Changes to a minibinder against a toxin-antitoxin translational repressor

A tyrosine near the target's C-terminus stood out at this binding site, an aromatic ring beside a sheet whose leucines and isoleucines were bordered by charged residues. The target was the cytotoxic translational repressor of a toxin-antitoxin stability system from Hyphomicrobiales, or possibly one domain of it.

Target sequence: MKPVRYSKTAQKSLSRMQPKRQAGIKAKVDAFARGEKVDLKKLVGSPLVRIRVGDDRIIIDEQTNLVLVIDVGPRGGIYKE

Starting binder: QPEELSEDEQKLENYINEMRKWARVQEQAEENGISEEVYKKYLKSKFQKEYKKAYKEAKEVLEALQ

Predicted starting complex, target first:
């Protein structure tokens, strides 16, 4: 399993979410880090992937030995700042 | 000291901020129906240089995080 690191922005977003949403996002990130199949889209021209969890999106930068969670949140809300 | 973040933490946060910008441009392009070919050219001209610079500065920190 690749180690998982959440950005400060992602940690802040998760802390503001209802516990059920937070747990669902963390579970999906862990599944991805274990190499399990998840519903994802690779973003063109970059190393980024986007994973769906209900109405939420997870933006991941997958490094060789690290899963870096860049941001999380509802569609359109990931980039509000 | 003017900085609250260590140099390594600042390099990591700079890299992360560039990645967020990249993802934002792509999602906005998708919302506006802009073709993949069109926004690839925009990304290349605007963000790819900045992304590569930020990654180069953060590379050692990223490798250390394991």
């Amino acid at each position: 399993m690749k180690p998982v690191r959440y950005s400060k922005t992602a940690q802040k977003s998760l802390s503001r979410m209802q516990p059920k949403r937070q747990a669902g996002i963390k579970a999906k990130v862990d599944a991805f880090a274990r190499g399990e199949k998840v519903d994802l889209k690779k973003l063109v021209g970059s190393p980024l992937v986007r994973i769906r969890v209900g109405d939420d999106r997870i933006i991941i930068d997958e490094q060789t030995n690290l899963v870096l969670v860049i941001d999380v949140g509802p569609r359109g809300g990931i980039y509000k700042e | 000291q003017p900085e609250e973040l260590s140099e390594d933490e600042q390099k990591l946060e700079n890299y992360i901020n560039e990645m967020r910008k990249w993802a934002r441009v792509q999602e906005q392009a998708e919302e506006n129906g802009i073709s993949e070919e069109v926004y690839k050219k925009y990304l290349k001209s605007k963000f790819q240089k900045e992304y590569k610079k930020a990654y180069k500065e953060a590379k050692e920190v990223l490798e250390a995080l394991q």

The 66-residue binder laid its first helix across the site, with further contacts from its second. All structures and effects on binding were computed, and none was tested by experiment. Each step altered the parent, the best design up to that point, and was compared with it.

Step 1. Arg20→His + Arg24→Met + Leu62→Tyr lowered predicted affinity. In the parent, binder Arg20 formed a salt bridge with target Asp71, Arg24 rested against target Tyr79, and Leu62 only grazed the site. The variant could not be placed reliably. Losing the salt bridge may have hurt, but no single change could be blamed.

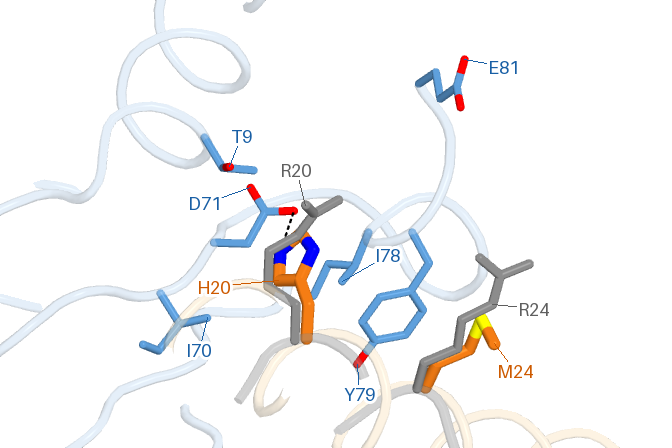
Arg20→His and Arg24→Met are shown near target Asp71 and Tyr79, with old side chains in gray, new ones in orange and target residues in blue. These views use one predicted model apiece and draw its polar contacts as dashes; the text goes by what most predictions agree on, which may be fewer bonds.

Step 2. Gln26→Asn was predicted to be neutral and was not kept. The shorter amide still touched target Leu43 but lost the hydrogen bond to the backbone of target Val44. That bond may have been dispensable, or offset by a new salt bridge between binder Glu31 and target Arg75.

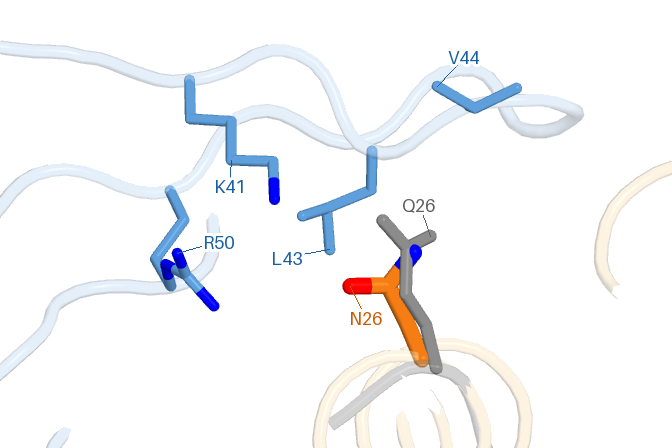
Gln26→Asn is shown with target Lys41, Leu43, Val44 and Arg50.

Step 3. With Leu12→Val + Glu13→Arg + Tyr51→Gly, predicted affinity was lower. Binder Glu13 had lain against target Lys8, and Tyr51 against target Pro47, while Leu12 made little contact. No dependable complex emerged. An arginine facing a lysine and a helix-weakening glycine were both plausible liabilities.

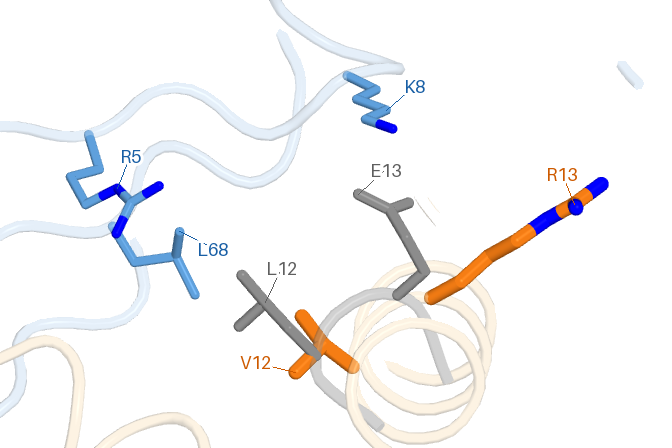
Glu13→Arg and Leu12→Val appear beside target Arg5, Lys8 and Leu68.

Step 4. Leu65→Ala left predicted affinity about the same, and the parent stayed. The leucine had nestled against target Arg5 and Leu66, whereas alanine scarcely reached the latter. Bulk at this end of the second helix therefore seemed optional.

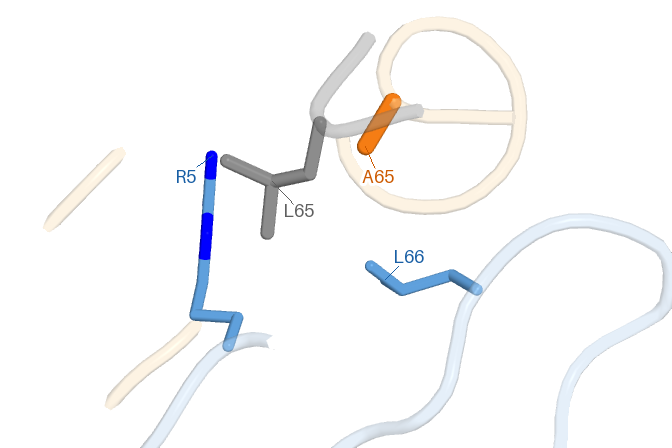
Leu65→Ala is shown with target Arg5 and Leu66.

Step 5. Tyr15→His was predicted to be deleterious. Tyrosine had hydrogen-bonded to target Asp61 and Gln63 and leaned on target Asp61 and Leu68. Histidine kept only the bond to Asp61, suggesting that the larger ring's reach and surface mattered too.

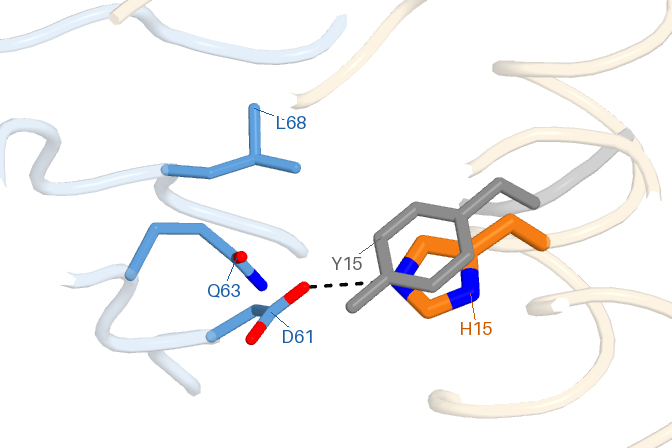
Tyr15→His is shown among target Asp61, Gln63 and Leu68.

Step 6. Tyr15→Glu + Met19→His + Leu65→Ile gave much lower predicted affinity, with no reliable binding arrangement. Glutamate would have brought negative charge toward target Asp61, and histidine a polar ring where binder Met19 had covered target Leu48 and Ile70. Either could have hurt, though neither was separated from the change at binder position 65.

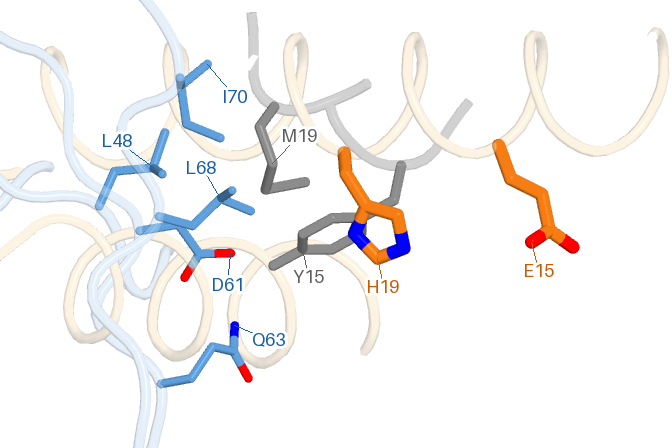
Met19→His and Tyr15→Glu are overlaid on the parent's pose, near target Leu48, Asp61 and Ile70.

Step 7. Arg24→Leu made no appreciable difference to predicted affinity and was not carried forward. Leucine lay against target Tyr79 as arginine had, so this contact apparently did not require a positive charge.

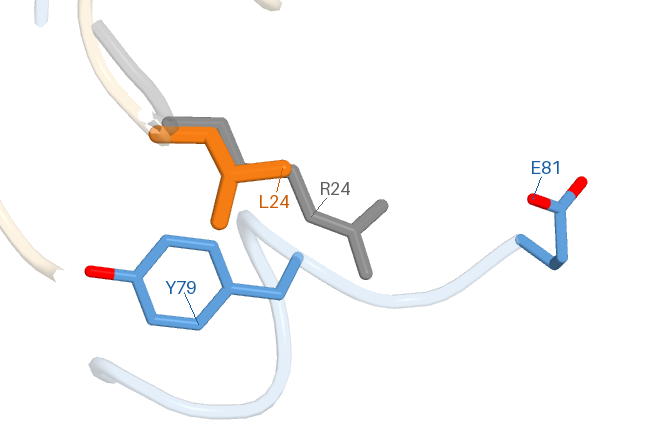
Arg24→Leu appears with target Tyr79 and Glu81.

Step 8. Glu13→Gln + Arg24→Val + Glu27→Ile raised predicted affinity, and the variant became the parent. Binder Gln13 exchanged contact with target Lys8 for a hydrogen bond to target Thr9, and Val24 stayed against target Tyr79. Binder Glu27 had also touched that tyrosine, but Ile27 additionally reached target Arg50 and Ile59. Better nonpolar packing was a plausible reason, although the gain belonged to the changes as a group.

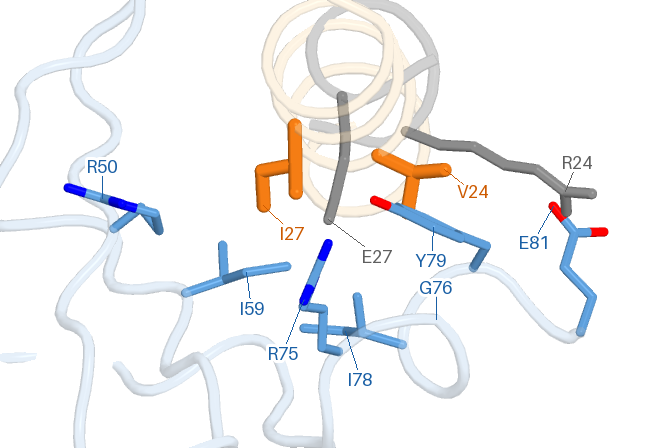
Glu27→Ile and Arg24→Val are shown with target Arg50, Ile59, Ile78 and Tyr79.

Step 9. Asn14→Asp + Leu62→Tyr was predicted to be strongly deleterious. Binder Asn14 had no stable target contact, Leu62 merely brushed target Leu66 and Leu68, and the variant's placement was uncertain. The contacts did not explain so large a loss. Leu62→Tyr had also featured in step 1, but again in company.

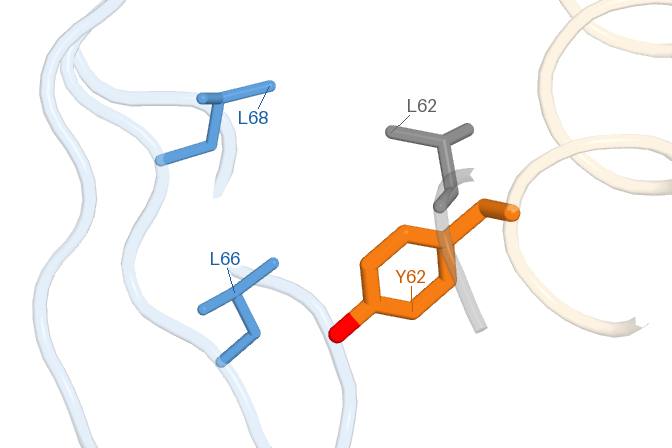
Leu62→Tyr is shown beside target Leu66 and Leu68.

Step 10. Gln13→Glu + Ile27→Glu, which restored both starting glutamates, lowered predicted affinity. Binder residue 13 returned from target Thr9 to target Lys8, and residue 27 lost its close fit against target Arg50, Ile59 and Tyr79. Since binder Val24 remained, at least one of Gln13 and Ile27 evidently contributed to the parent's advantage.

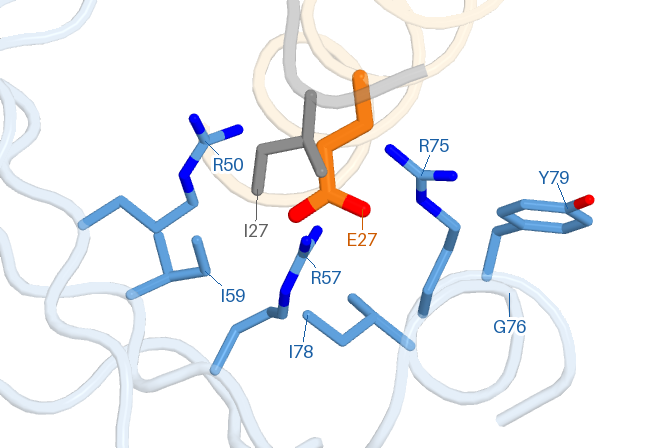
Ile27→Glu is shown among target Arg50, Arg57, Ile59 and Tyr79.

Step 11. Lys11→Ala was predicted to be beneficial and entered the parent. Neither side chain made steady contact with the target. Elsewhere, binder Trp22 gained a hydrogen bond to the backbone of target Val44, while binder Phe47 lost contact with the same target loop. No direct contact explained the gain, though alanine's preference for helices may have helped.

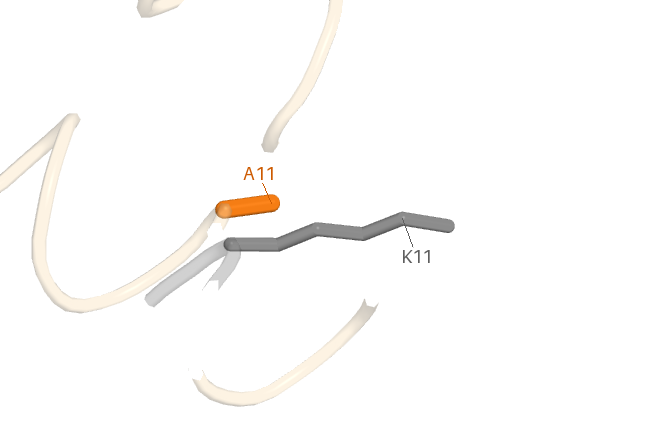
Lys11→Ala is shown with no target residue close enough to draw.

Step 12. After Arg20→Ala, predicted affinity was lower. In this parent, the arginine formed a salt bridge with target Asp71 and hydrogen bonds to the backbone of target Ile78 and Lys80. Alanine offered only contact with target Tyr79. This single change suggested that the long, charged side chain was valuable for linking the target's sheet and tail.

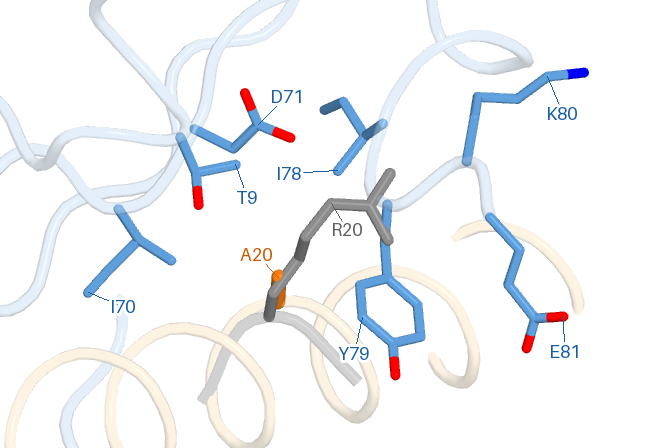
Arg20→Ala appears with target Asp71, Ile78, Tyr79 and Lys80.

Step 13. Tyr39→Arg was predicted to be deleterious. The tyrosine had only skimmed target Lys41 and Val44, but arginine put a positive charge close to that lysine. Repulsion was a likely cause, and binder Trp22 also lost its hydrogen bond to target Val44.

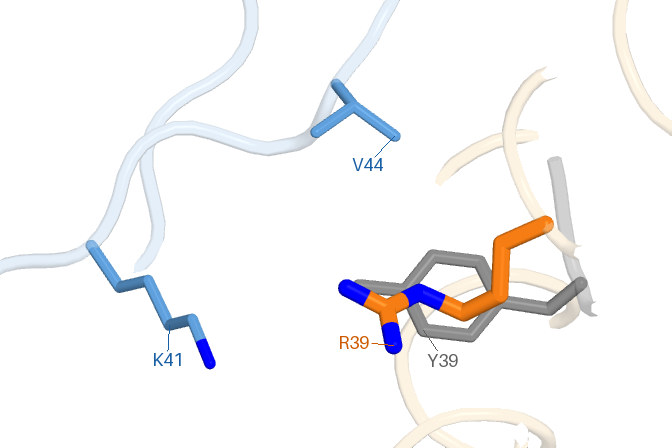
Tyr39→Arg is shown beside target Lys41 and Val44.

Step 14. Ile16→Phe lowered predicted affinity sharply. Both side chains touched target Ser7, Leu68 and Ile70, but contacts elsewhere gave way: binder Gln13 with target Thr9, binder Arg20 with target Lys80, and binder Trp22 with target Leu48. The larger ring probably kept the helix from seating properly.

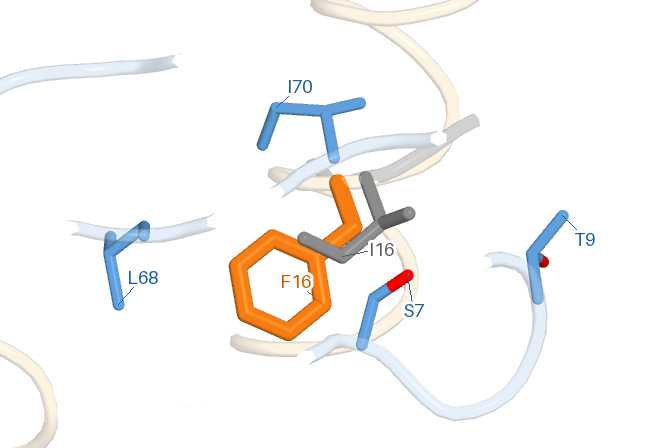
Ile16→Phe is shown with target Ser7, Thr9, Leu68 and Ile70.

Step 15. For Lys21→Glu, predicted affinity was lower. Lysine had made marginal contact with target Glu81, and glutamate had no steady partner. Reversing the charge near the target's acidic last residue may have been unfavorable, though so faint a contact was weak evidence.

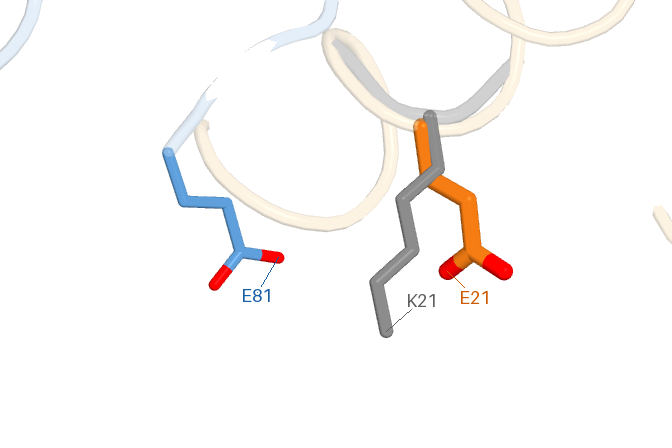
Lys21→Glu appears near target Glu81.

Step 16. Arg20→Lys + Ile27→Pro was predicted to be highly deleterious, and no trustworthy complex was obtained. Lysine preserved the charge but lacked arginine's broad hydrogen-bonding group. Proline replaced a side chain resting on target Arg50 and Ile59 and probably distorted the helix. Their separate costs remained unknown.

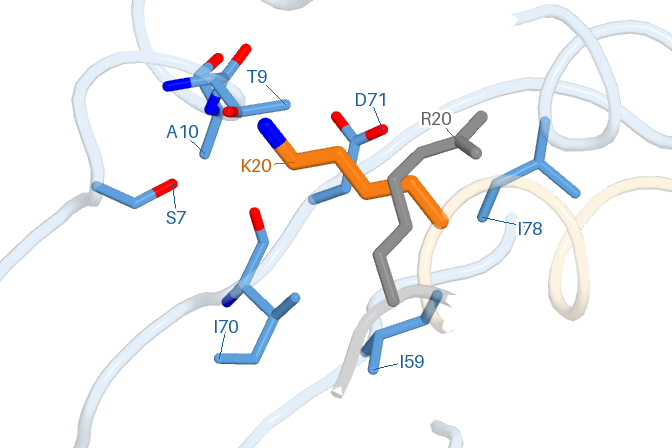
Arg20→Lys is overlaid on the parent's pose, near target Thr9, Ile70, Asp71 and Ile78.

Step 17. With Leu65→Asp, predicted affinity was far lower. Aspartate formed a salt bridge with target Arg5 but gave up contact with target Leu66, and neighboring binder Gln66 lost contacts with target Gln63 and Thr64. Since alanine had been tolerated in an earlier parent, the likelier problem was a charge beside a nonpolar surface rather than lost bulk.

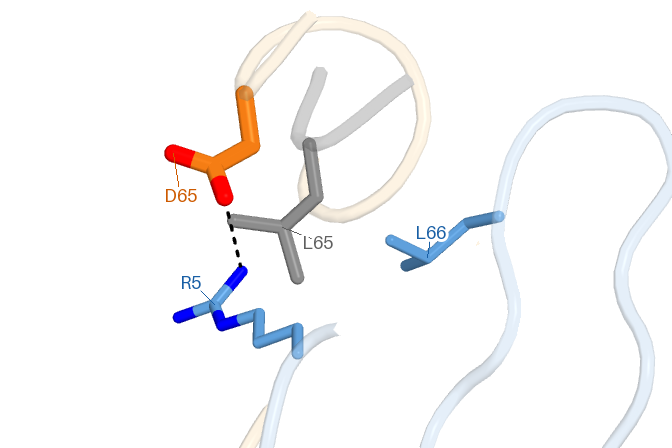
Leu65→Asp is shown with target Arg5 and Leu66.

Step 18. Glu31→Asp + Tyr51→Arg gave higher predicted affinity, and both changes were kept. Binder Glu31 had formed salt bridges with target Arg57 and Arg75. Aspartate retained the first, hydrogen-bonded to target Arg75 through its own backbone, and settled against target Tyr79 with another hydrogen bond. Binder Arg51 preserved the bond to the backbone of target Gly45 but lost contact with target Ser46. The shorter acid may have fitted better, but neither change was tested alone.

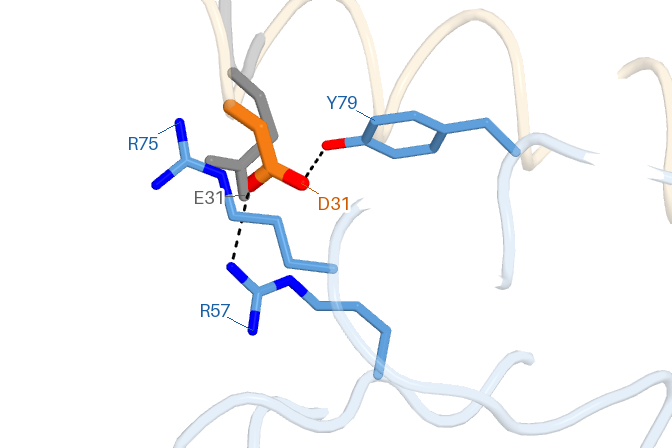
Glu31→Asp is shown among target Arg57, Arg75 and Tyr79.

That variant was the best design overall, with predicted affinity far higher than at the start and a confidently modeled interface. It carried Lys11→Ala + Glu13→Gln + Arg24→Val + Glu27→Ile + Glu31→Asp + Tyr51→Arg.

Final binder: QPEELSEDEQALQNYINEMRKWAVVQIQAEDNGISEEVYKKYLKSKFQKERKKAYKEAKEVLEALQ

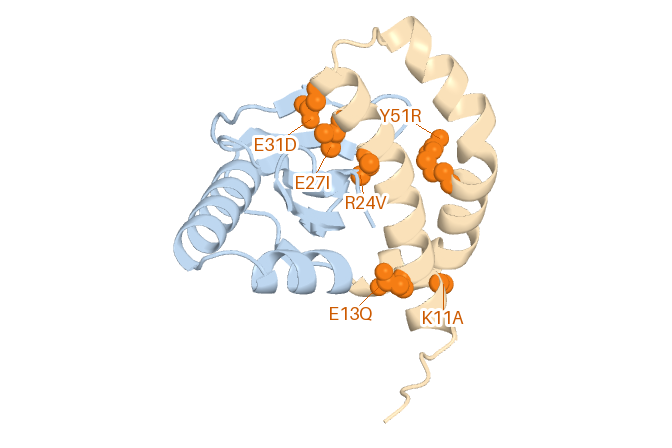
The whole final complex is shown with the target in pale blue, the binder in pale orange and side chains that differ from the start as orange spheres.

What did this target want from a binder? The predictions favored a helix with a closely fitting nonpolar face: binder Ile16 against target Leu68 and Ile70, Met19 against target Leu48 and Ile70, and Ala23 and Ile27 over target Ile59. Around that face, they favored binder Tyr15 reaching target Asp61, Arg20 pairing with target Asp71, and lysine over glutamate at position 21. Single changes supported binder positions 15, 16, 20 and 21, along with alanine at 11, outside the interface.

The favored model also placed binder Trp22 and Gln26 on the target's Val44 loop, Gln13 by target Thr9, and Val24 against target Tyr79. Acids at binder positions 30 and 31 faced target Lys41, Arg50 and Arg57. The individual value of these contacts was less certain, and binder positions 24, 26 and 65 each tolerated a substitution.

The predictions disfavored a bulky ring at binder position 16, positive charge at 39 and an acid at 65, even one that made a salt bridge. Proline or glycine within the helices and tyrosine at 62 also warranted caution, though each was seen only alongside other changes.